Designing a minibinder against a Photobacterium zinc-binding protein

The target is a zinc-binding domain-containing protein from Photobacterium, possibly just one domain of it.

Target sequence: MSAVVNPYALTDKRLAQGMATGIFAITELGLEKKCTMCGDWYPFDDEFYQSYFIKAKNRHQVKAECKACCIERYRNHLRKKPQ

Starting binder: QSERDLKRLYYHPAYKQLKKLRKYIGPERAKRVREKLSLAFQKARNIRDLMRFVDDLLEELLREVESPEARRKVEKALEVMREEREEFIEILRQ

Co-folded model of the target and the binder:
Amino acid sequence: MSAVVNPYALTDKRLAQGMATGIFAITELGLEKKCTMCGDWYPFDDEFYQSYFIKAKNRHQVKAECKACCIERYRNHLRKKPQ
Amino acid sequence: QSERDLKRLYYHPAYKQLKKLRKYIGPERAKRVREKLSLAFQKARNIRDLMRFVDDLLEELLREVESPEARRKVEKALEVMREEREEFIEILRQ
Repeated sequence: MSAVVNPYALTDKRLAQGMATGIFAITELGLEKKCTMCGDWYPFDDEFYQSYFIKAKNRHQVKAECKACCIERYRNHLRKKPQ
Repeated sequence: QSERDLKRLYYHPAYKQLKKLRKYIGPERAKRVREKLSLAFQKARNIRDLMRFVDDLLEELLREVESPEARRKVEKALEVMREEREEFIEILRQ
């Protein structure tokens, strides 16, 4: 069932819920997540998404937006440019 | 820091091109190219290195594919990434 690489150790329940709501997908390239800002799909790992380890919950929390979108938001923050 | 951000901004479109190509180059080649792309990102010192590595990777892929359809798709990916490169070169001039 969970033969795919799962670097953030999501439970099977959370994976299934994400797939049912269209935010996760498993392809021949592996587990991917849809970025909430740009809508594109990227591997669900630290190359494309920022994570934080939450000690109190003993688990990772991962940002909904991909790293590129986070960078674009930061760079545009001072100008408040709509896109 | 700024170069690290630009490198990442270029990396995401490069990955998107791989996703578009996967159906035309087969699953084993797609996995191999994916691994090479990740390695290129990790090894690139800056965005210029990454742009060169991606161009080299796609040129190598173009020489490997045999069907006219796969060749056409790789050529399109090369075109897209070269257009991205031009945009980033302009940013670097500022």

All structures and changes in binding described here were predicted by computer, and none was checked by experiment.

The first candidate changed the binder's Tyr11 to Phe, His12 to Arg, Ala40 to Gly and Gln42 to Ile. It was predicted to perform far worse than the starting design, and no reliable binding arrangement emerged. Tyr11 had hydrogen-bonded to the target's Glu47, while His12 nestled among the target's Tyr42, Phe48, Cys66, Lys67 and Ala68. A long, charged arginine may suit that niche poorly, though the other mutations could share the blame.

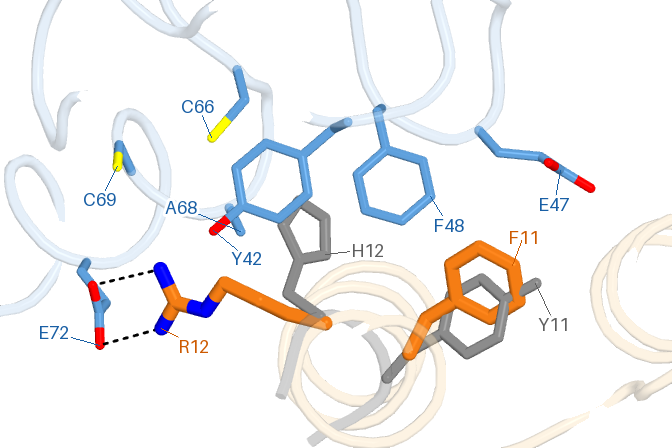
His12 to Arg and Tyr11 to Phe near the target's Tyr42, Glu47 and Phe48, with old side chains in gray, new ones in orange and target residues in blue. Throughout, dashed lines are the polar contacts of just the one model drawn; the text goes by what most predictions agree on, which may be fewer bonds.

Next came Ser2 to Leu, Phe41 to Tyr and Leu92 to Tyr, giving a binder expected to be far looser than the starting design. The complex could not be modelled with confidence. None of these positions had consistently touched the target, so the contacts do not explain the result.

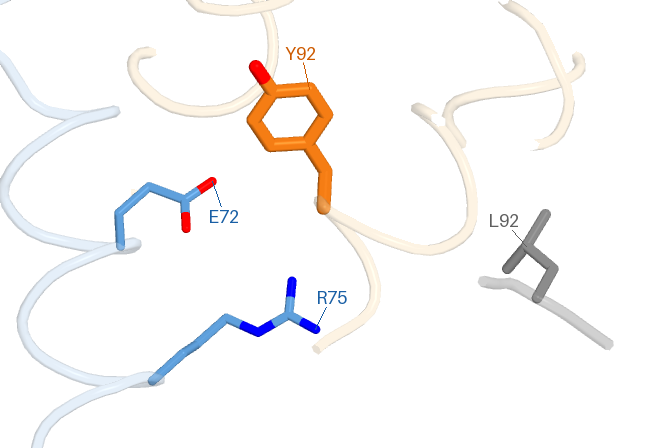
Leu92 to Tyr, overlaid on the earlier pose, with the target's Glu72 and Arg75.

Owing to Asp5 to Tyr, Arg8 to Ala, Arg34 to Met and Gln42 to Tyr, the predicted complex weakened greatly and had no dependable pose. Both binder arginines had engaged the target's Glu47, Arg8 through a hydrogen bond to its backbone and Arg34 through a salt bridge. Losing them together may have been costly, as may putting a bulky tyrosine where Asp5 met the target's Ile71.

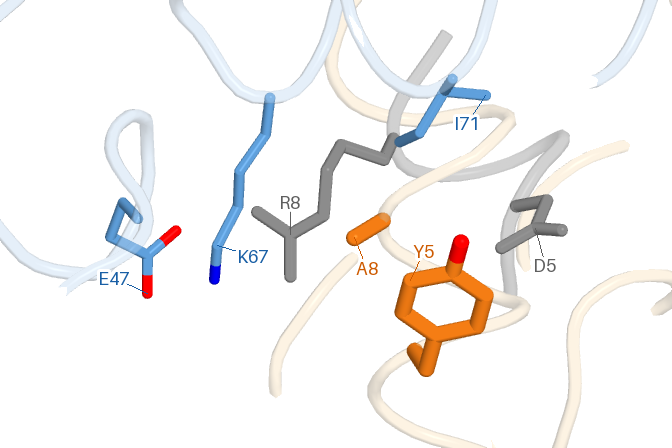
Arg8 to Ala and Asp5 to Tyr, with the target's Glu47, Lys67 and Ile71.

With Asp5 to Arg, Leu9 to Gly, Lys31 to Pro and Gln42 to Arg, the modelled association seemed to deteriorate. Leu9 had rested against Ala68, Ile71 and Glu72 in a target helix, which glycine hardly reached, and the binder's His12 lost touch with the target's Tyr42 and Cys66. Arg5 moved to the target's Tyr74, and Arg42 formed a salt bridge with the target's Glu47. These gains apparently did not make up for the lost packing.

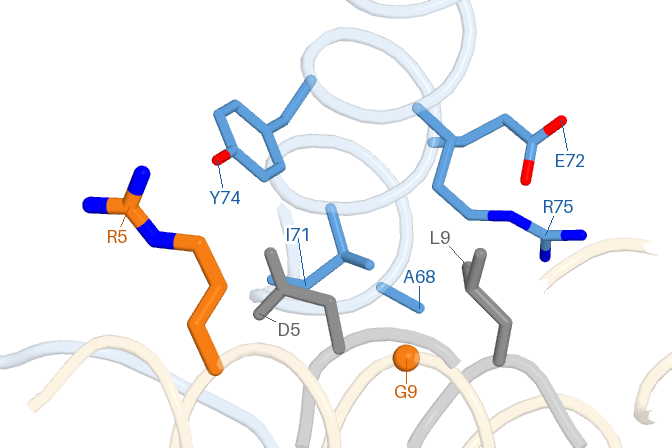
Leu9 to Gly and Asp5 to Arg, with the target's Ala68, Ile71, Glu72 and Tyr74.

The candidate carrying Ser2 to Leu, Arg29 to Leu and Phe88 to Lys was predicted to outperform the starting design. The contacts offer little explanation: Leu2 only grazed the target's Arg75, and the other two positions made no lasting contact before or after. All three mutations were carried forward in what became the best design so far.

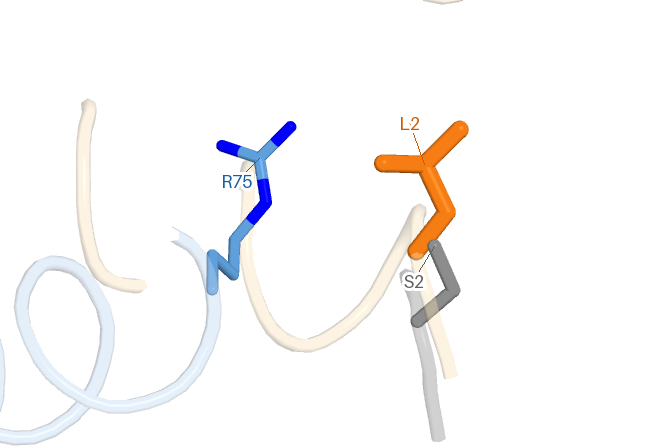
Ser2 to Leu beside the target's Arg75.

Lys31 to Arg, Phe41 to Tyr and Gln42 to Arg were evaluated next, and the binder was predicted to be about as tight as the best design so far. Arg31 skimmed the target's Glu28 and Leu29 just as lysine had, and the other two positions stayed out of the interface. That fits the unchanged outcome, and the mutations were not kept.

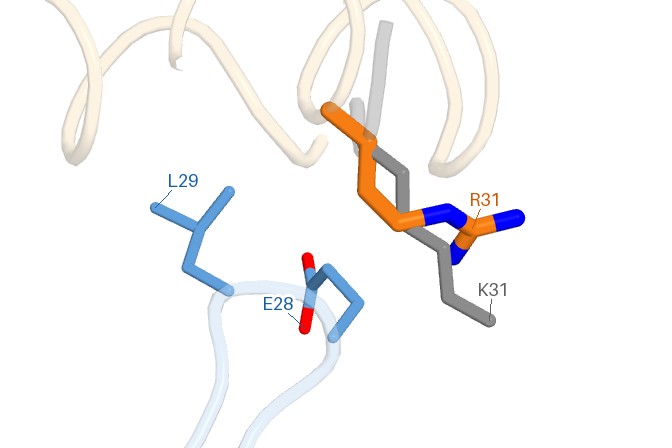
Lys31 to Arg next to the target's Glu28 and Leu29.

After Asp5 to Trp, Arg8 to Asp, Tyr15 to Ile and Leu18 to Ile, the computed complex weakened sharply. The binder took a different pose, with positions 5 and 8 no longer on the target's Ile71. Tyr15 had lain against the target's Leu29, Tyr42, Pro43 and Phe48 and hydrogen-bonded to its Glu32, whereas isoleucine only brushed that leucine. A short, branched side chain probably cannot cover this patch as a ring does.

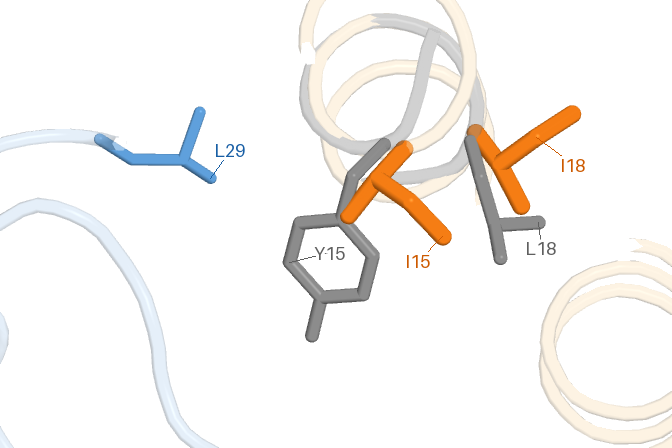
Tyr15 to Ile and Leu18 to Ile near the target's Leu29, with the old binder overlaid on the new pose.

With Asp5 to Val, Arg8 to Lys, Lys16 to Ala and Ala30 to Arg, predicted binding seemed to deteriorate badly, and the binder found no convincing placement. Lys16 had leaned on the target's Tyr42 and formed a salt bridge with its Asp40. Alanine has neither the reach nor the charge for that role, a plausible cost among several simultaneous changes.

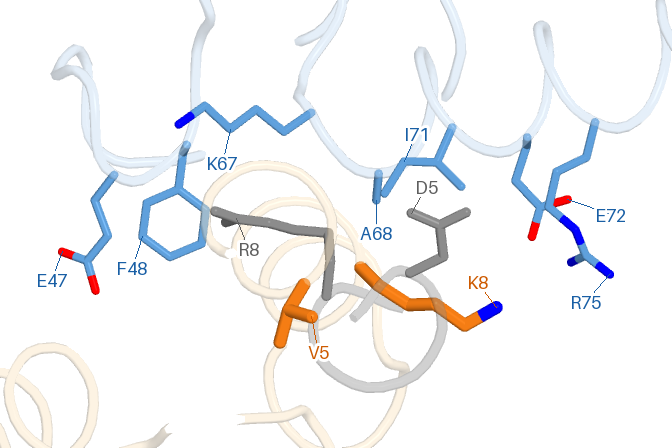
Arg8 to Lys and Asp5 to Val, overlaid on the earlier pose, with the target's Glu47, Lys67 and Ile71.

The candidate with Tyr11 to His, Tyr15 to Asn, Lys19 to Asn and Ser38 to Tyr performed far worse in the predictions than the best design so far. Asn15 retained only the target's Tyr42, while the new Tyr38 took over the target's Leu29, Pro43 and Phe48. Asn19 traded a salt bridge with the target's Glu32 for a hydrogen bond to its Asp40. The target's Glu47 lost its bonds to binder positions 11, 34 and 38, so supplying a ring from elsewhere apparently could not compensate for the dismantled polar network.

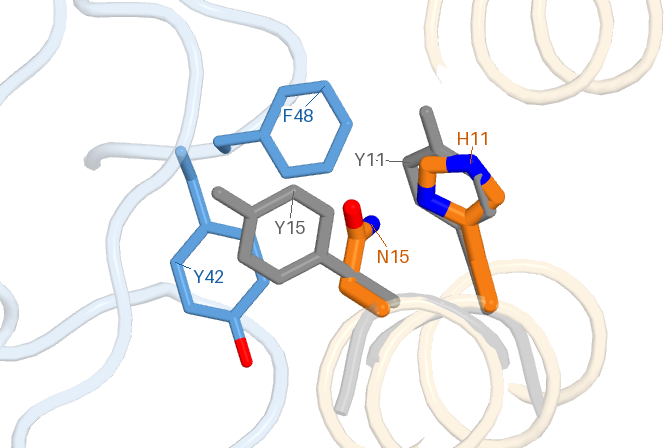
Tyr15 to Asn and Tyr11 to His by the target's Tyr42 and Phe48, with the old binder overlaid on the new pose.

Arg8 to Ala, Tyr11 to Phe and Tyr15 to Trp gave a binder expected to be about as tight as the best design so far. Trp15 covered the same hydrophobic patch as tyrosine, hydrogen-bonding to the backbone of the target's Trp41 instead of to its Glu32. Phe11 stayed against the target's Glu47 and Phe48 without a hydrogen bond, Ala8 gave up most of arginine's contacts, and the binder's Arg34 gained a salt bridge to the target's Asp45. This suggests that the rings at 11 and 15 mattered more than their hydroxyls. The set was not adopted.

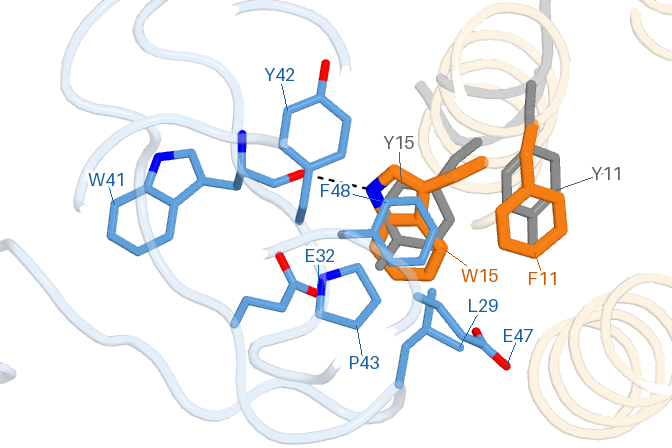
Tyr15 to Trp and Tyr11 to Phe among the target's Leu29, Trp41, Tyr42, Pro43, Glu47 and Phe48.

Owing to Arg8 to Ile, Tyr15 to Lys, Lys31 to Arg and Arg93 to Ser, the complex was predicted to weaken severely. No trustworthy pose remained to inspect. Position 15 is a likely suspect, since a flexible, charged lysine replaced the ring that had covered the target's Tyr42, Pro43 and Phe48.

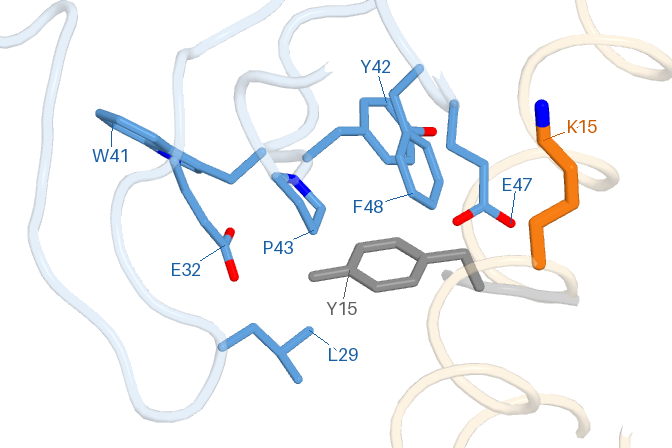
Tyr15 to Lys, with the target's Leu29, Glu32, Tyr42, Pro43 and Phe48.

With Leu9 to Arg, Tyr15 to Arg, Leu18 to Phe and Phe41 to Arg, the modelled association seemed to become far poorer. The binder shifted to another pose in which none of the new side chains reliably met the target. Leu9 and Tyr15 had both covered largely nonpolar surface, where charged arginines would probably be costly to bury.

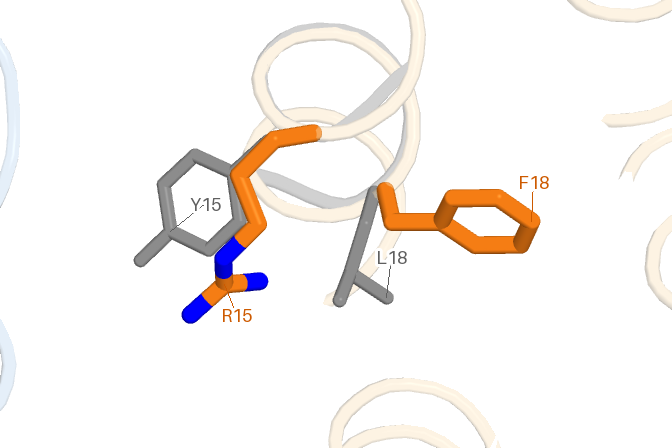
Tyr15 to Arg and Leu18 to Phe, with the old binder overlaid on the new pose and no target residue near enough to draw.

The combination of Tyr11 to Arg, Tyr15 to Phe, Arg22 to Gln and Lys31 to His was computed to perform far worse than the best design so far. Its position on the target was uncertain. It gave up the ring beside the target's Phe48 at position 11, Tyr15's hydrogen bond to the target's Glu32, and Arg22's salt bridge with the target's Glu28. Keeping an aromatic at 15 was evidently not enough by itself.

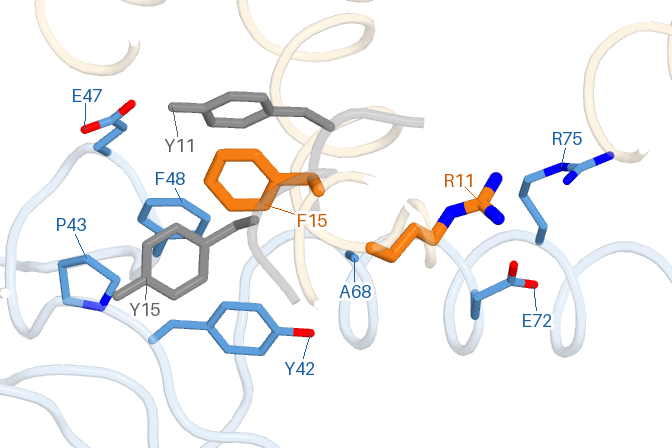
Tyr11 to Arg and Tyr15 to Phe, overlaid on the earlier pose, with the target's Tyr42, Pro43, Glu47 and Phe48.

Then came Arg8 to Lys, Tyr15 to Trp, Lys16 to Arg and Lys19 to Thr, producing a binder predicted to be much looser than the best design so far. Arg16 preserved the salt bridge to the target's Asp40, but Lys8 kept only the target's Ile71, and Trp15 made no hydrogen bond this time. Thr19 lost the salt bridge to the target's Glu32, which the binder's Arg22 picked up. Since tryptophan had been tolerated earlier, its companions, perhaps the short, neutral Thr19, are the likelier cause.

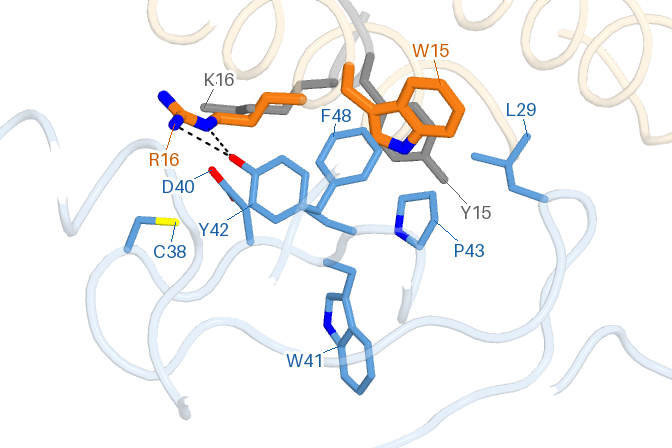
Tyr15 to Trp and Lys16 to Arg, with the target's Asp40, Tyr42, Pro43 and Phe48.

Following Arg8 to Asn, Lys16 to Phe and Arg34 to Asp, the predicted complex weakened drastically, leaving no credible binding mode. Phenylalanine could not replace Lys16's salt bridge to the target's Asp40, and Asp34 put a negative charge where arginine had paired with the target's Glu47. Both changes plausibly clash with this acidic surface.

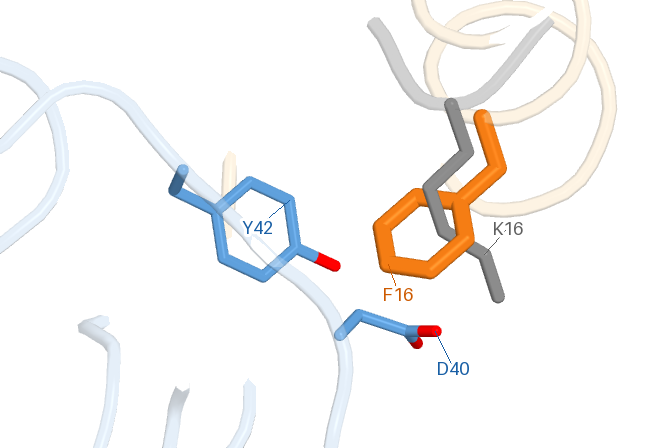
Lys16 to Phe, overlaid on the earlier pose, with the target's Asp40 and Tyr42.

With Arg8 to Thr, Arg22 to Lys, Arg34 to Lys and Arg93 to Ser, predicted binding seemed to improve. Thr8 lost the backbone hydrogen bond to the target's Glu47 but stayed against its Lys67 and Ile71, without placing a positive charge beside that lysine. Lys22 preserved the salt bridge to the target's Glu28. Lys34 still touched the target's Leu29 but no longer paired with its Glu47, which the binder's Phe41 now contacted, and Ser93 lay away from the interface. Relief of repulsion at position 8 may have helped, though it was never isolated. All four mutations joined the best design so far.

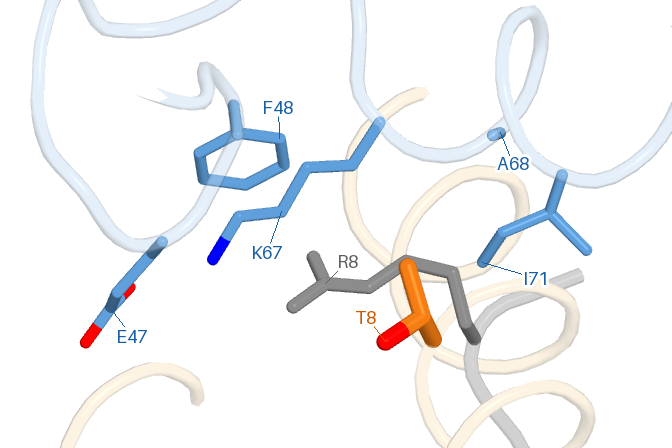
Arg8 to Thr, with the target's Glu47, Lys67 and Ile71.

The candidate with Lys19 to Arg, Lys31 to Arg and Leu92 to Tyr was predicted to perform on par with the best design so far. Arg19 maintained the salt bridge to the target's Glu32 and lay against its Trp41, where lysine had hydrogen-bonded to the backbone. The other mutations stayed peripheral, and the binder's Tyr15 and Leu18 gained contact with the target's Leu29. Either long, positive side chain seemed to serve at 19, and the set was not kept.

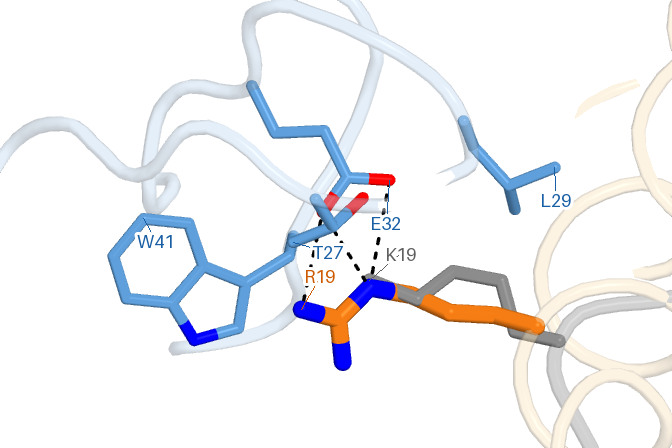
Lys19 to Arg, with the target's Leu29, Glu32 and Trp41.

Thr8 to Asp, Lys19 to His and Ala30 to Ile yielded a binder expected to be looser than the best design so far. Asp8 lost contact with the target's Lys67 despite their opposite charges. His19 offered the target's Glu32 a hydrogen bond in place of a salt bridge and, like Ile30, settled against the target's Leu29. The binder's Lys22 meanwhile lost both that leucine and its salt bridge to the target's Glu28. The new packing probably did not repay the lost charge pairs.

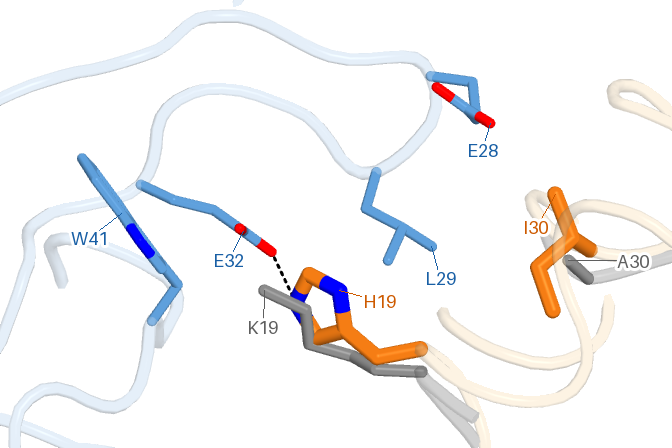
Lys19 to His and Ala30 to Ile, with the target's Glu28, Leu29 and Glu32.

The best design overall combined Ser2 to Leu, Arg29 to Leu and Phe88 to Lys with Arg8 to Thr, Arg22 to Lys, Arg34 to Lys and Arg93 to Ser. It was predicted to bind far better than the starting design, with a confidently modelled interface.

Final binder: QLERDLKTLYYHPAYKQLKKLKKYIGPELAKRVKEKLSLAFQKARNIRDLMRFVDDLLEELLREVESPEARRKVEKALEVMREEREEKIEILSQ

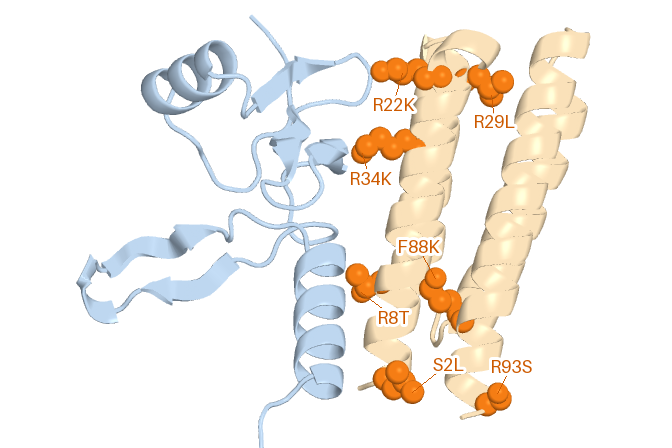
The whole final complex, with the target in pale blue, the binder in pale orange and side chains that differ from the start as orange spheres.

Because mutations always came in groups, the preferences at each position are inferences. The predictions favor a binder whose first helix carries most of the interface, with Leu9 against the target's Ala68 and Ile71, His12 in the niche by the target's Tyr42 and Phe48, and aromatic rings at 11 and 15. Tyrosine served at both, and phenylalanine at 11 with tryptophan at 15 was tolerated. At position 8, beside the target's Lys67, a small neutral residue such as threonine was enough.

Around that core, the predictions favor long, positive side chains at binder positions 16, 19 and 22, facing the target's Asp40, Glu32 and Glu28 respectively. In the second helix, Ser38 and Gln42 can hydrogen-bond to the target's Glu47, while lysine at 34 can rest on the target's Leu29. The changes to avoid are glycine or arginine at 9, arginine at 11 or 12, nonaromatic residues at 15, an acid at 34, and loss of the positive charges along the acidic edge of the site.